Side-Chain Changes in a Minibinder Against a RelE/ParE Family Toxin

The target is a type II toxin-antitoxin system RelE/ParE family toxin from unclassified Rhizobium.

Target sequence: MAEFVVVISDRAKADIAEIVSYLVPRAGRQIAHTYVDEIIDYCLGFSLFPNRGTVVGTKHNMRAVGFNRQATIVFRVGRGQVTILRIFHRGRNIELDEI

Starting binder, a minibinder and the first reference: EIEELLRALKLPFEFDADGSLFIKRSSPEEVAEALKKLPDEVKLLDRYETKRGNTWFSIEFNGKSFLLVVTKSGNAYIFELKQ

The two are predicted to dock like this:
Amino acid sequence: MAEFVVVISDRAKADIAEIVSYLVPRAGRQIAHTYVDEIIDYCLGFSLFPNRGTVVGTKHNMRAVGFNRQATIVFRVGRGQVTILRIFHRGRNIELDEI
Amino acid sequence: EIEELLRALKLPFEFDADGSLFIKRSSPEEVAEALKKLPDEVKLLDRYETKRGNTWFSIEFNGKSFLLVVTKSGNAYIFELKQ
Repeated sequence: MAEFVVVISDRAKADIAEIVSYLVPRAGRQIAHTYVDEIIDYCLGFSLFPNRGTVVGTKHNMRAVGFNRQATIVFRVGRGQVTILRIFHRGRNIELDEI
Repeated sequence: EIEELLRALKLPFEFDADGSLFIKRSSPEEVAEALKKLPDEVKLLDRYETKRGNTWFSIEFNGKSFLLVVTKSGNAYIFELKQ
């Protein structure tokens, strides 16, 4: 089996909504959605290479990986499934010039 | 809230083992067709396709704002915006 199902948890969806709510008034909808699109697509890549990043904690098969120095993605690798648990966004530190 | 919106859009969804909602795999065409039949309480505010081929829909439902993203591979995610 070469591919994992990637599920974005309800809590991670709330994290994404917060990122969008932060970016829209600052950069506009198109830029905000394009940025979040990159995060979503990056997470979907875990379907093929789920064992990336650093193991965190001693339980729950949790890992963390950085995205563009602007976010940390926390996820769990299970039997055939990767669950995105949190997307910690540095919000105030996003370099708008780089979008 | 999200469940009511998905039922109004007739988008099939399930809950995974951890209780998180996921929308059953759909094509962008299936979602676009569902959005053409919007009930009066659902308003499509904006639609666009990103450079990566994902389609974003901005939706208002019961006074709340939602974003629905459909990837070109058929994954779909919905987010409630809180303002």

All structures and binding effects here are computational predictions; no experimental measurements were used.

1. The first mutation is F79V. In the reference, binder F79 sits on strand 6 and packs its aromatic ring against target K13, I16 and I40. The mutant comes out behind in the prediction, so the reference stays. The model finds no clear placement for V79 on the target. Valine is smaller than phenylalanine and has no ring, so it probably covers too little of this largely nonpolar patch.

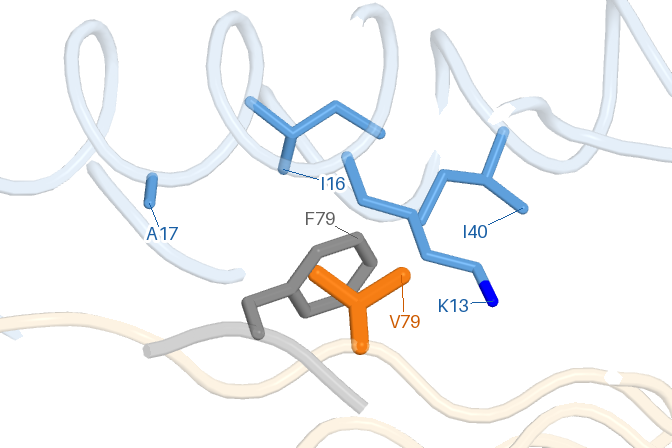
Close-up of F79V, with the old side chain in gray, the new one in orange and the target's K13, I16, A17 and I40 in blue. Throughout, dashed lines are the polar contacts of just the one model drawn; a bond that most other predictions lack is treated as absent in the text.

2. Next comes W56F, on strand 4. Binder W56 packs on target H33, V36, D37 and I40, and also hydrogen-bonds to D37. The mutant is predicted to bind more tightly and becomes the new reference. F56 still packs on H33, V36 and D37 but gives up the hydrogen bond and the contact with I40, which binder V69 now covers. Binder R52 adds a salt bridge with D37 to the one it has with D41. A plausible reading is that a smaller, purely nonpolar ring is enough here.

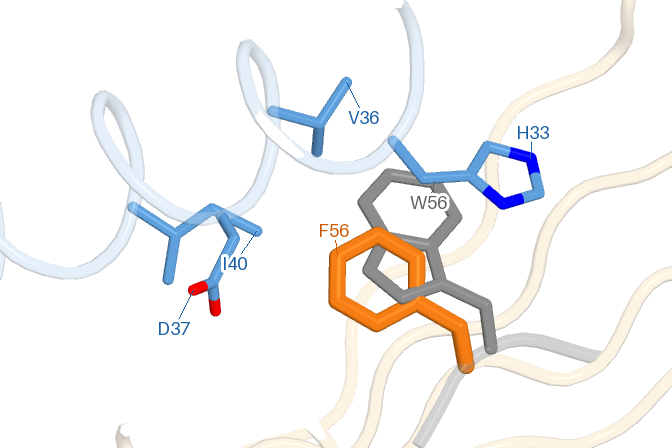
Close-up of W56F beside target residues H33, V36, D37 and I40.

3. This mutant combines S20N, L45F, E80M and L81K. Binder S20 packs on target S9 and D10 and its side chain hydrogen-bonds to the backbone of D10; L45 has no steady contact; E80 only grazes A17; L81, in a loop, packs on A17 and V20. Predicted affinity is lower, and the reference stays. N20 keeps S9 and the hydrogen bond, while K81 loses both of its contacts. Binder D16 gains a hydrogen bond to Q81, but Y48 loses its own to H33. Lysine's charge probably suits the nonpolar A17 and V20 poorly, though four mutations share the result.

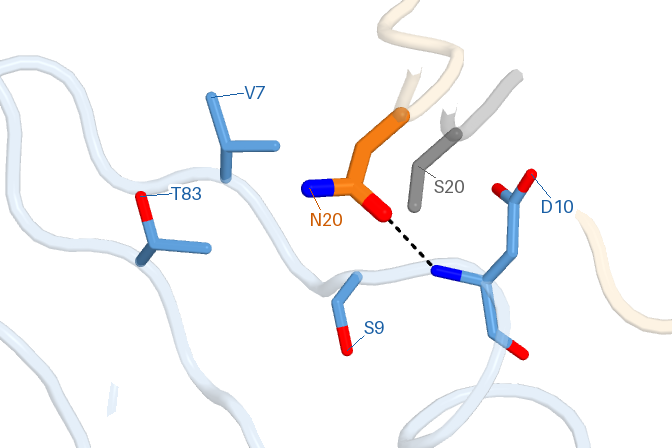
Close-up of S20N, one of the four mutations, near target residues V7, S9, D10 and T83.

4. Now four mutations arrive together: L21Y, T50I, R52H and V69I. Binder L21 makes backbone hydrogen bonds to target D10 and K13. T50 hydrogen-bonds to D37 and packs on it, R52 packs on D37, E38 and D41 with salt bridges to D37 and D41, and V69 packs on I40. The mutant is much less likely to bind, by the model, and is not carried forward. None of the new residues has a clear placement at the interface. T50I removes a polar group and R52H weakens a positive charge, both facing acidic residues, which may contribute; the shares cannot be separated.

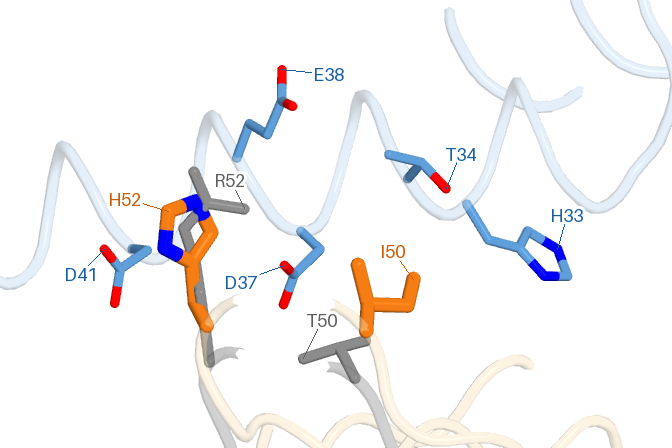
Close-up of R52H and T50I near target residues H33, T34, D37, E38 and D41.

5. The next mutant carries F22L, R52E, Y77K and L81I. Binder F22 lies at the edge of contact with target K13, R52 pairs with D37 and D41, Y77 on strand 6 packs on I8 and I40, and L81 covers A17 and V20. The combination is computed to be strongly unfavorable, and the reference is kept. Again the model gives no dependable interface. R52E places a negative charge among D37, E38 and D41, where repulsion is the likely problem, but the blame cannot be assigned to it alone.

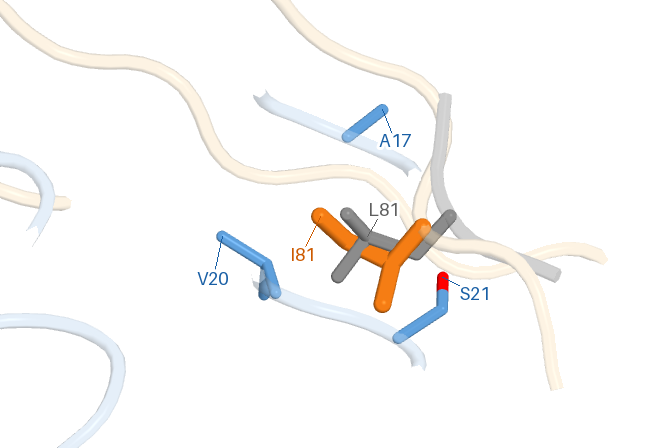
Close-up of L81I, with the mutant laid onto the earlier design's pose and target residues A17, V20 and S21 shown.

6. Y77L is tested alone. Binder Y77 packs on target I8 and I40. The prediction barely distinguishes the mutant from the reference, which stays. L77 packs on the same two isoleucines, although binder Y48 no longer hydrogen-bonds to H33. Since leucine is also nonpolar and fairly large, it probably fills the same role.

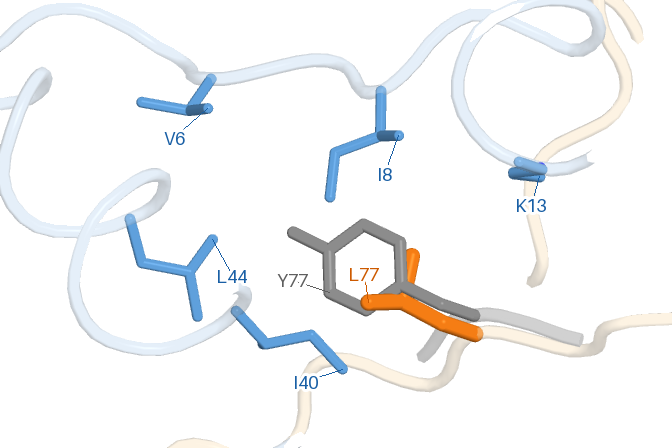
Close-up of Y77L near target residues V6, I8, K13, I40 and L44.

7. Here L21N, Y48F, E80K and L81I are combined. In the reference, binder L21 makes its backbone hydrogen bonds to target D10 and K13, Y48 on strand 3 packs on and hydrogen-bonds to H33, E80 grazes A17, and L81 packs on A17 and V20. The mutant is predicted to bind more weakly, so nothing is carried forward. N21 keeps a hydrogen bond only to K13. F48 packs on Q30 and H33 but has no hydrogen bond, as expected without a hydroxyl. K80 and I81 keep the old contacts. Binder D18 gains a hydrogen bond to T83, while S20 stops packing on S9 and D10. Which change costs most is unresolved.

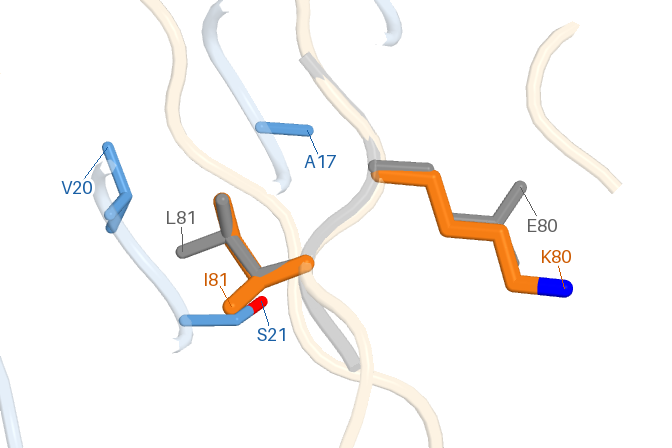
Close-up of L81I and E80K near target residues A17, V20 and S21.

8. This mutant has L21P, T50I, N54E and T71S. Binder L21 contributes backbone hydrogen bonds to target D10 and K13, T50 and N54 each hydrogen-bond to D37, and T71 lies at the edge of I40 and L44. The mutant comes out far behind in the prediction, and the reference stays. No clear interface is modelled for any of the four new residues. N54E puts a negative charge beside D37, an unfavorable pairing by simple electrostatics, yet the other mutations may matter as much.

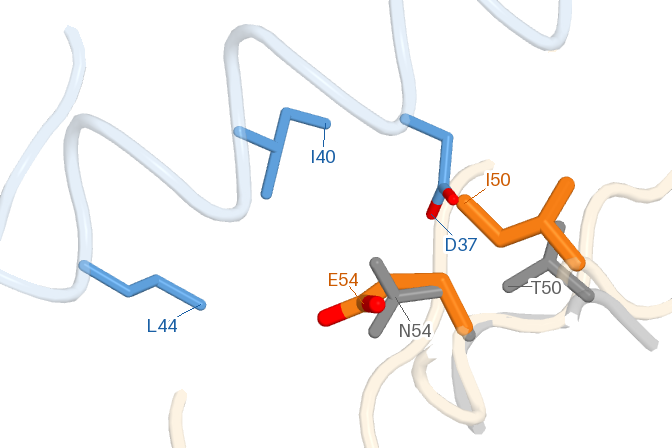
Close-up of T50I and N54E, with the mutant laid onto the earlier design's pose and target residues D37, I40 and L44 shown.

9. Y48Q is a single mutation on strand 3, where binder Y48 packs on and hydrogen-bonds to target H33. By the model, this mutant is more likely to bind, and it becomes the new reference. Q48 keeps both interactions with H33 and also packs on Q30. A polar, uncharged side chain plausibly suits these two polar neighbors, and the tyrosine ring appears dispensable.

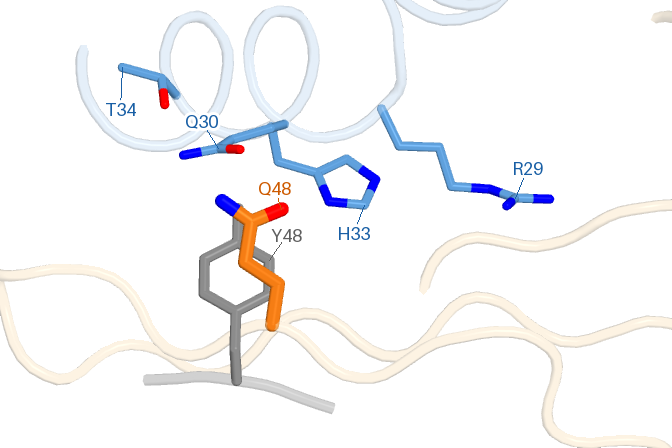
Close-up of Y48Q near target residues R29, Q30, H33 and T34.

10. L67Q changes strand 5, where binder L67 packs on target V20 and H33. Predicted affinity is lower, and the reference stays. The binder shifts on the target, and Q67 now hydrogen-bonds to D37. D16 packs on V7, and T50 packs on and hydrogen-bonds to D41. Against that, S20 loses its packing on D10, L21 its backbone hydrogen bond to D10, and Q48 its hydrogen bond to H33. The new polar contact probably does not repay the lost nonpolar packing and the disturbance around it.

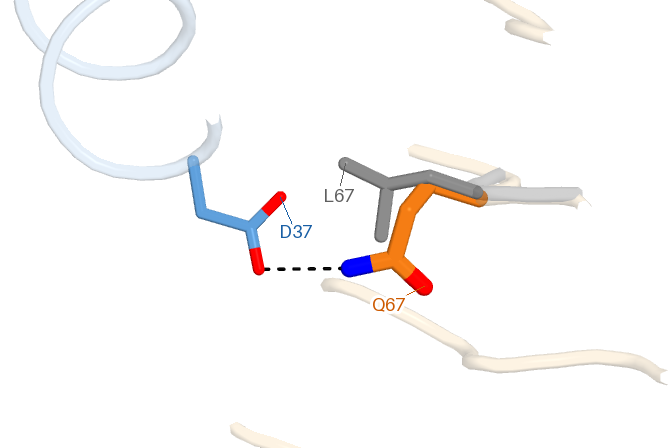
Close-up of L67Q, with the old binder laid onto the new pose and target residue D37 shown.

11. Y77F returns to the strand 6 position that packs on target I8 and I40. It makes essentially no difference to predicted binding, and the reference stays. F77 keeps both contacts, while binder S20 loses its packing on D10. Tyrosine's hydroxyl seems to add little beside two nonpolar isoleucines.

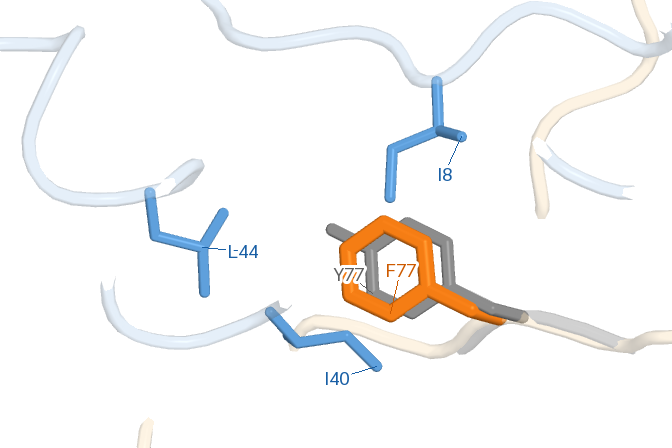
Close-up of Y77F near target residues I8, I40 and L44.

12. N75Q lies on the same strand, where binder N75 makes only marginal contact with target L44. The mutant is computed to be neither favorable nor unfavorable, and the reference is unchanged. Q75 has no steady contact. With so little interaction to lose, a neutral result is unsurprising.

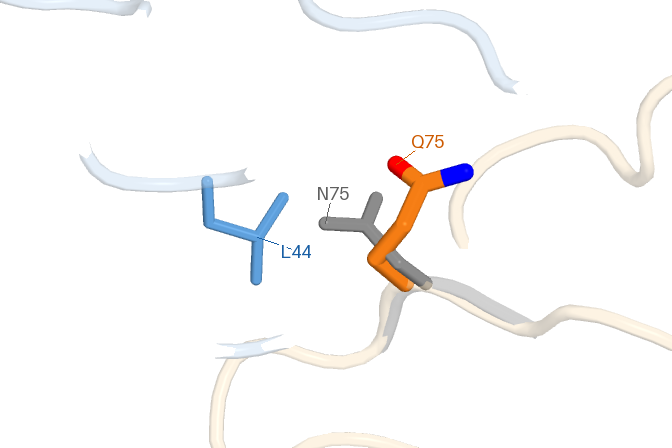
Close-up of N75Q near target residue L44.

13. D18W, F56H, E80W and L81Q are made together. Binder D18 forms a salt bridge with target R76, F56 packs on H33, V36 and D37, E80 grazes A17, and L81 packs on A17 and V20. The mutant is predicted to bind far more weakly, leaving the reference in place. None of the replacements has a clear position on the target. D18W removes the charge that pairs with R76, one likely cost among several that cannot be separated.

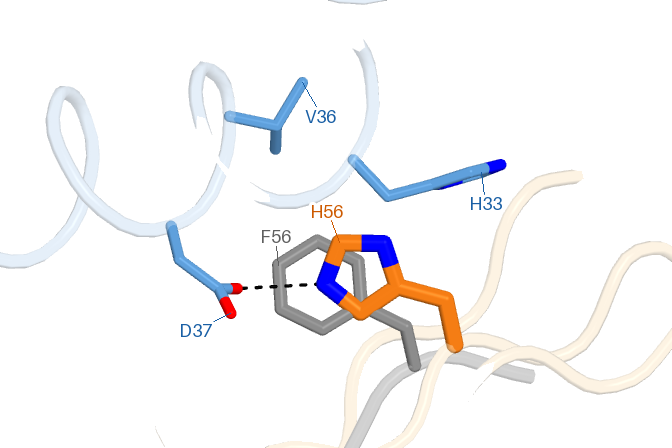
Close-up of F56H near target residues H33, V36 and D37.

14. The next set is F22L, L45G, Q48I and L67K. Binder F22 and L45 sit at the edges of target K13 and R29; Q48 packs on Q30 and H33 and hydrogen-bonds to H33; L67 packs on V20 and H33. The mutant comes out level with the reference, which stays. The binder shifts. L22 and G45 have no steady contacts, and I48 only grazes D37. K67 packs on H33 and D37, hydrogen-bonds to H33 and forms a salt bridge with D37. T50 and N54 gain hydrogen bonds to D41, but D18 loses R76, and S20 loses S9 and the D10 backbone. The charge pairing at K67 may offset losses elsewhere.

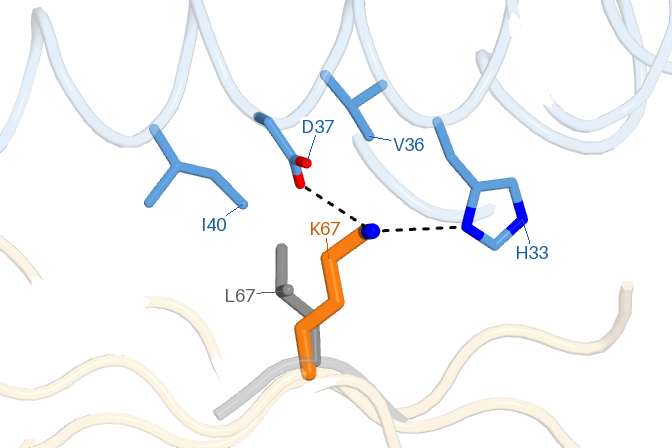
Close-up of L67K, with the old binder laid onto the new pose and target residues H33, V36, D37 and I40 shown.

15. This mutant joins S20N, L45V, N54S and K82P. Binder S20 packs on target S9 and D10 and hydrogen-bonds to the D10 backbone, L45 grazes R29, N54 hydrogen-bonds to D37, and K82 makes a backbone hydrogen bond to S21. The combination comes out ahead in the prediction and becomes the new reference. N20 keeps S9 and the D10 backbone, V45 still grazes R29, and S54 keeps D37. P82 swaps its hydrogen bond for packing on A17 and S21. D16 gains a hydrogen bond to Q81, while R52 no longer packs on E38. Nonpolar proline may suit A17, but no single mutation can be credited.

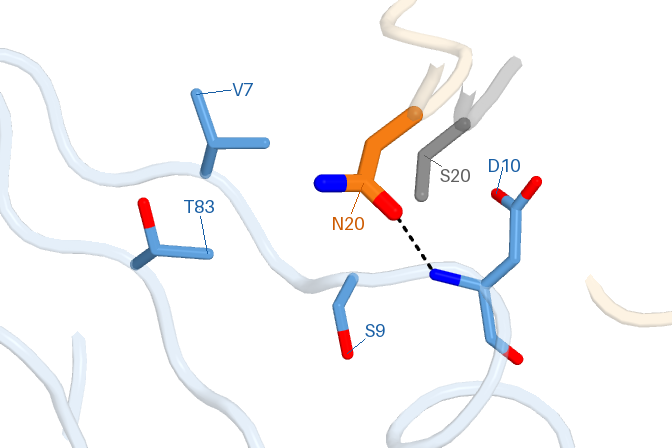
Close-up of S20N, one of the four mutations, near target residues V7, S9, D10 and T83.

16. D16E, D18P, R52K and V69A follow. Binder D16 hydrogen-bonds to target Q81, D18 pairs with R76, R52 packs on and forms salt bridges with D37 and D41, and V69 packs on I40. The mutant is less likely to bind, by the model, so the reference stays. E16 and A69 barely reach their old partners, P18 has no steady contact, and K52 keeps packing on D37 but a salt bridge only with D41. G19 gains a backbone hydrogen bond with D10, and F79 trades I40 for V36. Losing the charge at D18 is a probable cost, though not an isolated one.

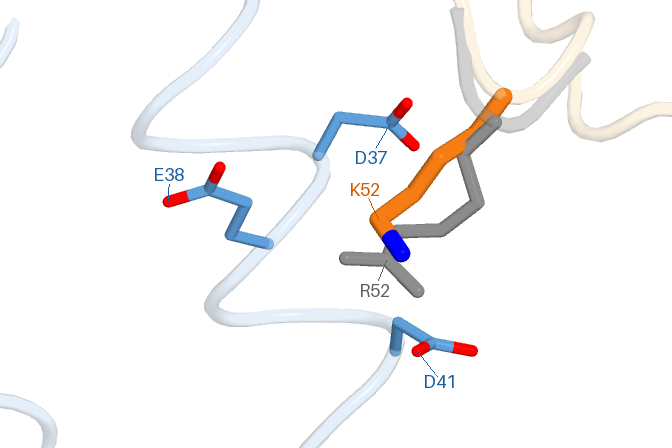
Close-up of R52K near target residues D37, E38 and D41.

17. D46H is a single mutation on strand 3, where binder D46 lies at the edge of target R29. Predicted binding is about the same, and the reference stays. H46 packs on R29 and binder F22 gains packing on V7, but L21 loses its backbone hydrogen bond to D10. These contacts do not clearly explain the neutral result; gains and losses may simply balance.

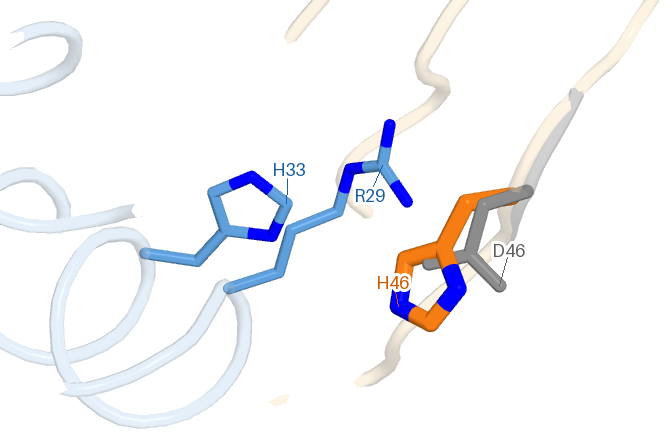
Close-up of D46H near target residues R29 and H33.

The overall best is therefore mutant 15, which carries W56F, Y48Q, S20N, L45V, N54S and K82P and is predicted to bind much more tightly than the starting binder.

Final binder: EIEELLRALKLPFEFDADGNLFIKRSSPEEVAEALKKLPDEVKLVDRQETKRGSTFFSIEFNGKSFLLVVTKSGNAYIFELPQ

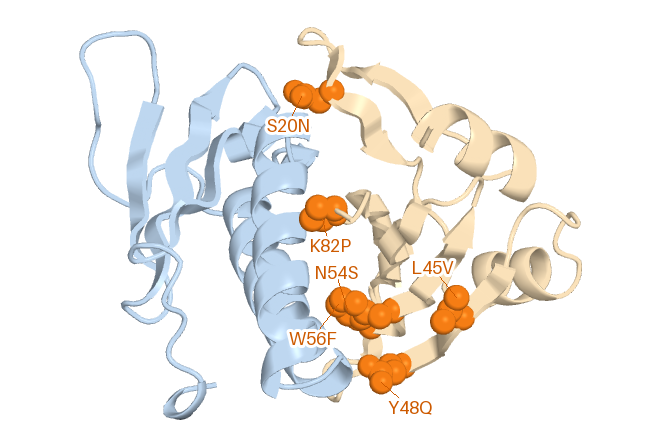
The whole final complex, with the target in pale blue, the binder in pale orange and the side chains that differ from the start as orange spheres.

What does this target want from a binder? The predictions favor nonpolar side chains against its nonpolar helix surface. At 79, phenylalanine is preferred to valine against K13, I16 and I40. At 56, phenylalanine improves on tryptophan. Position 77 accepts tyrosine, phenylalanine or leucine beside I8 and I40. Leucine at 81 covers A17 and V20; its replacements appear only in groups that fare worse, so the evidence is suggestive. At 67, leucine is preferred to glutamine, while lysine is tolerated within one group.

The acidic stretch D37, E38 and D41 favors positive charge and small polar groups: R52 with T50 and S54. Avoiding negative charge there is sensible, though glutamate at 52 or 54 was only tested in company. D18, facing R76, is likewise best kept acidic, with the same caution. Near Q30 and H33, glutamine at 48 is favored over tyrosine, although isoleucine appears in a neutral group. The backbone hydrogen bonds at 21 accompany leucine, and every group that replaces it fares worse. Positions 46 and 75 look permissive. The gain from N20, V45, S54 and P82 belongs to the set, and whether any of these designs truly binds remains unknown.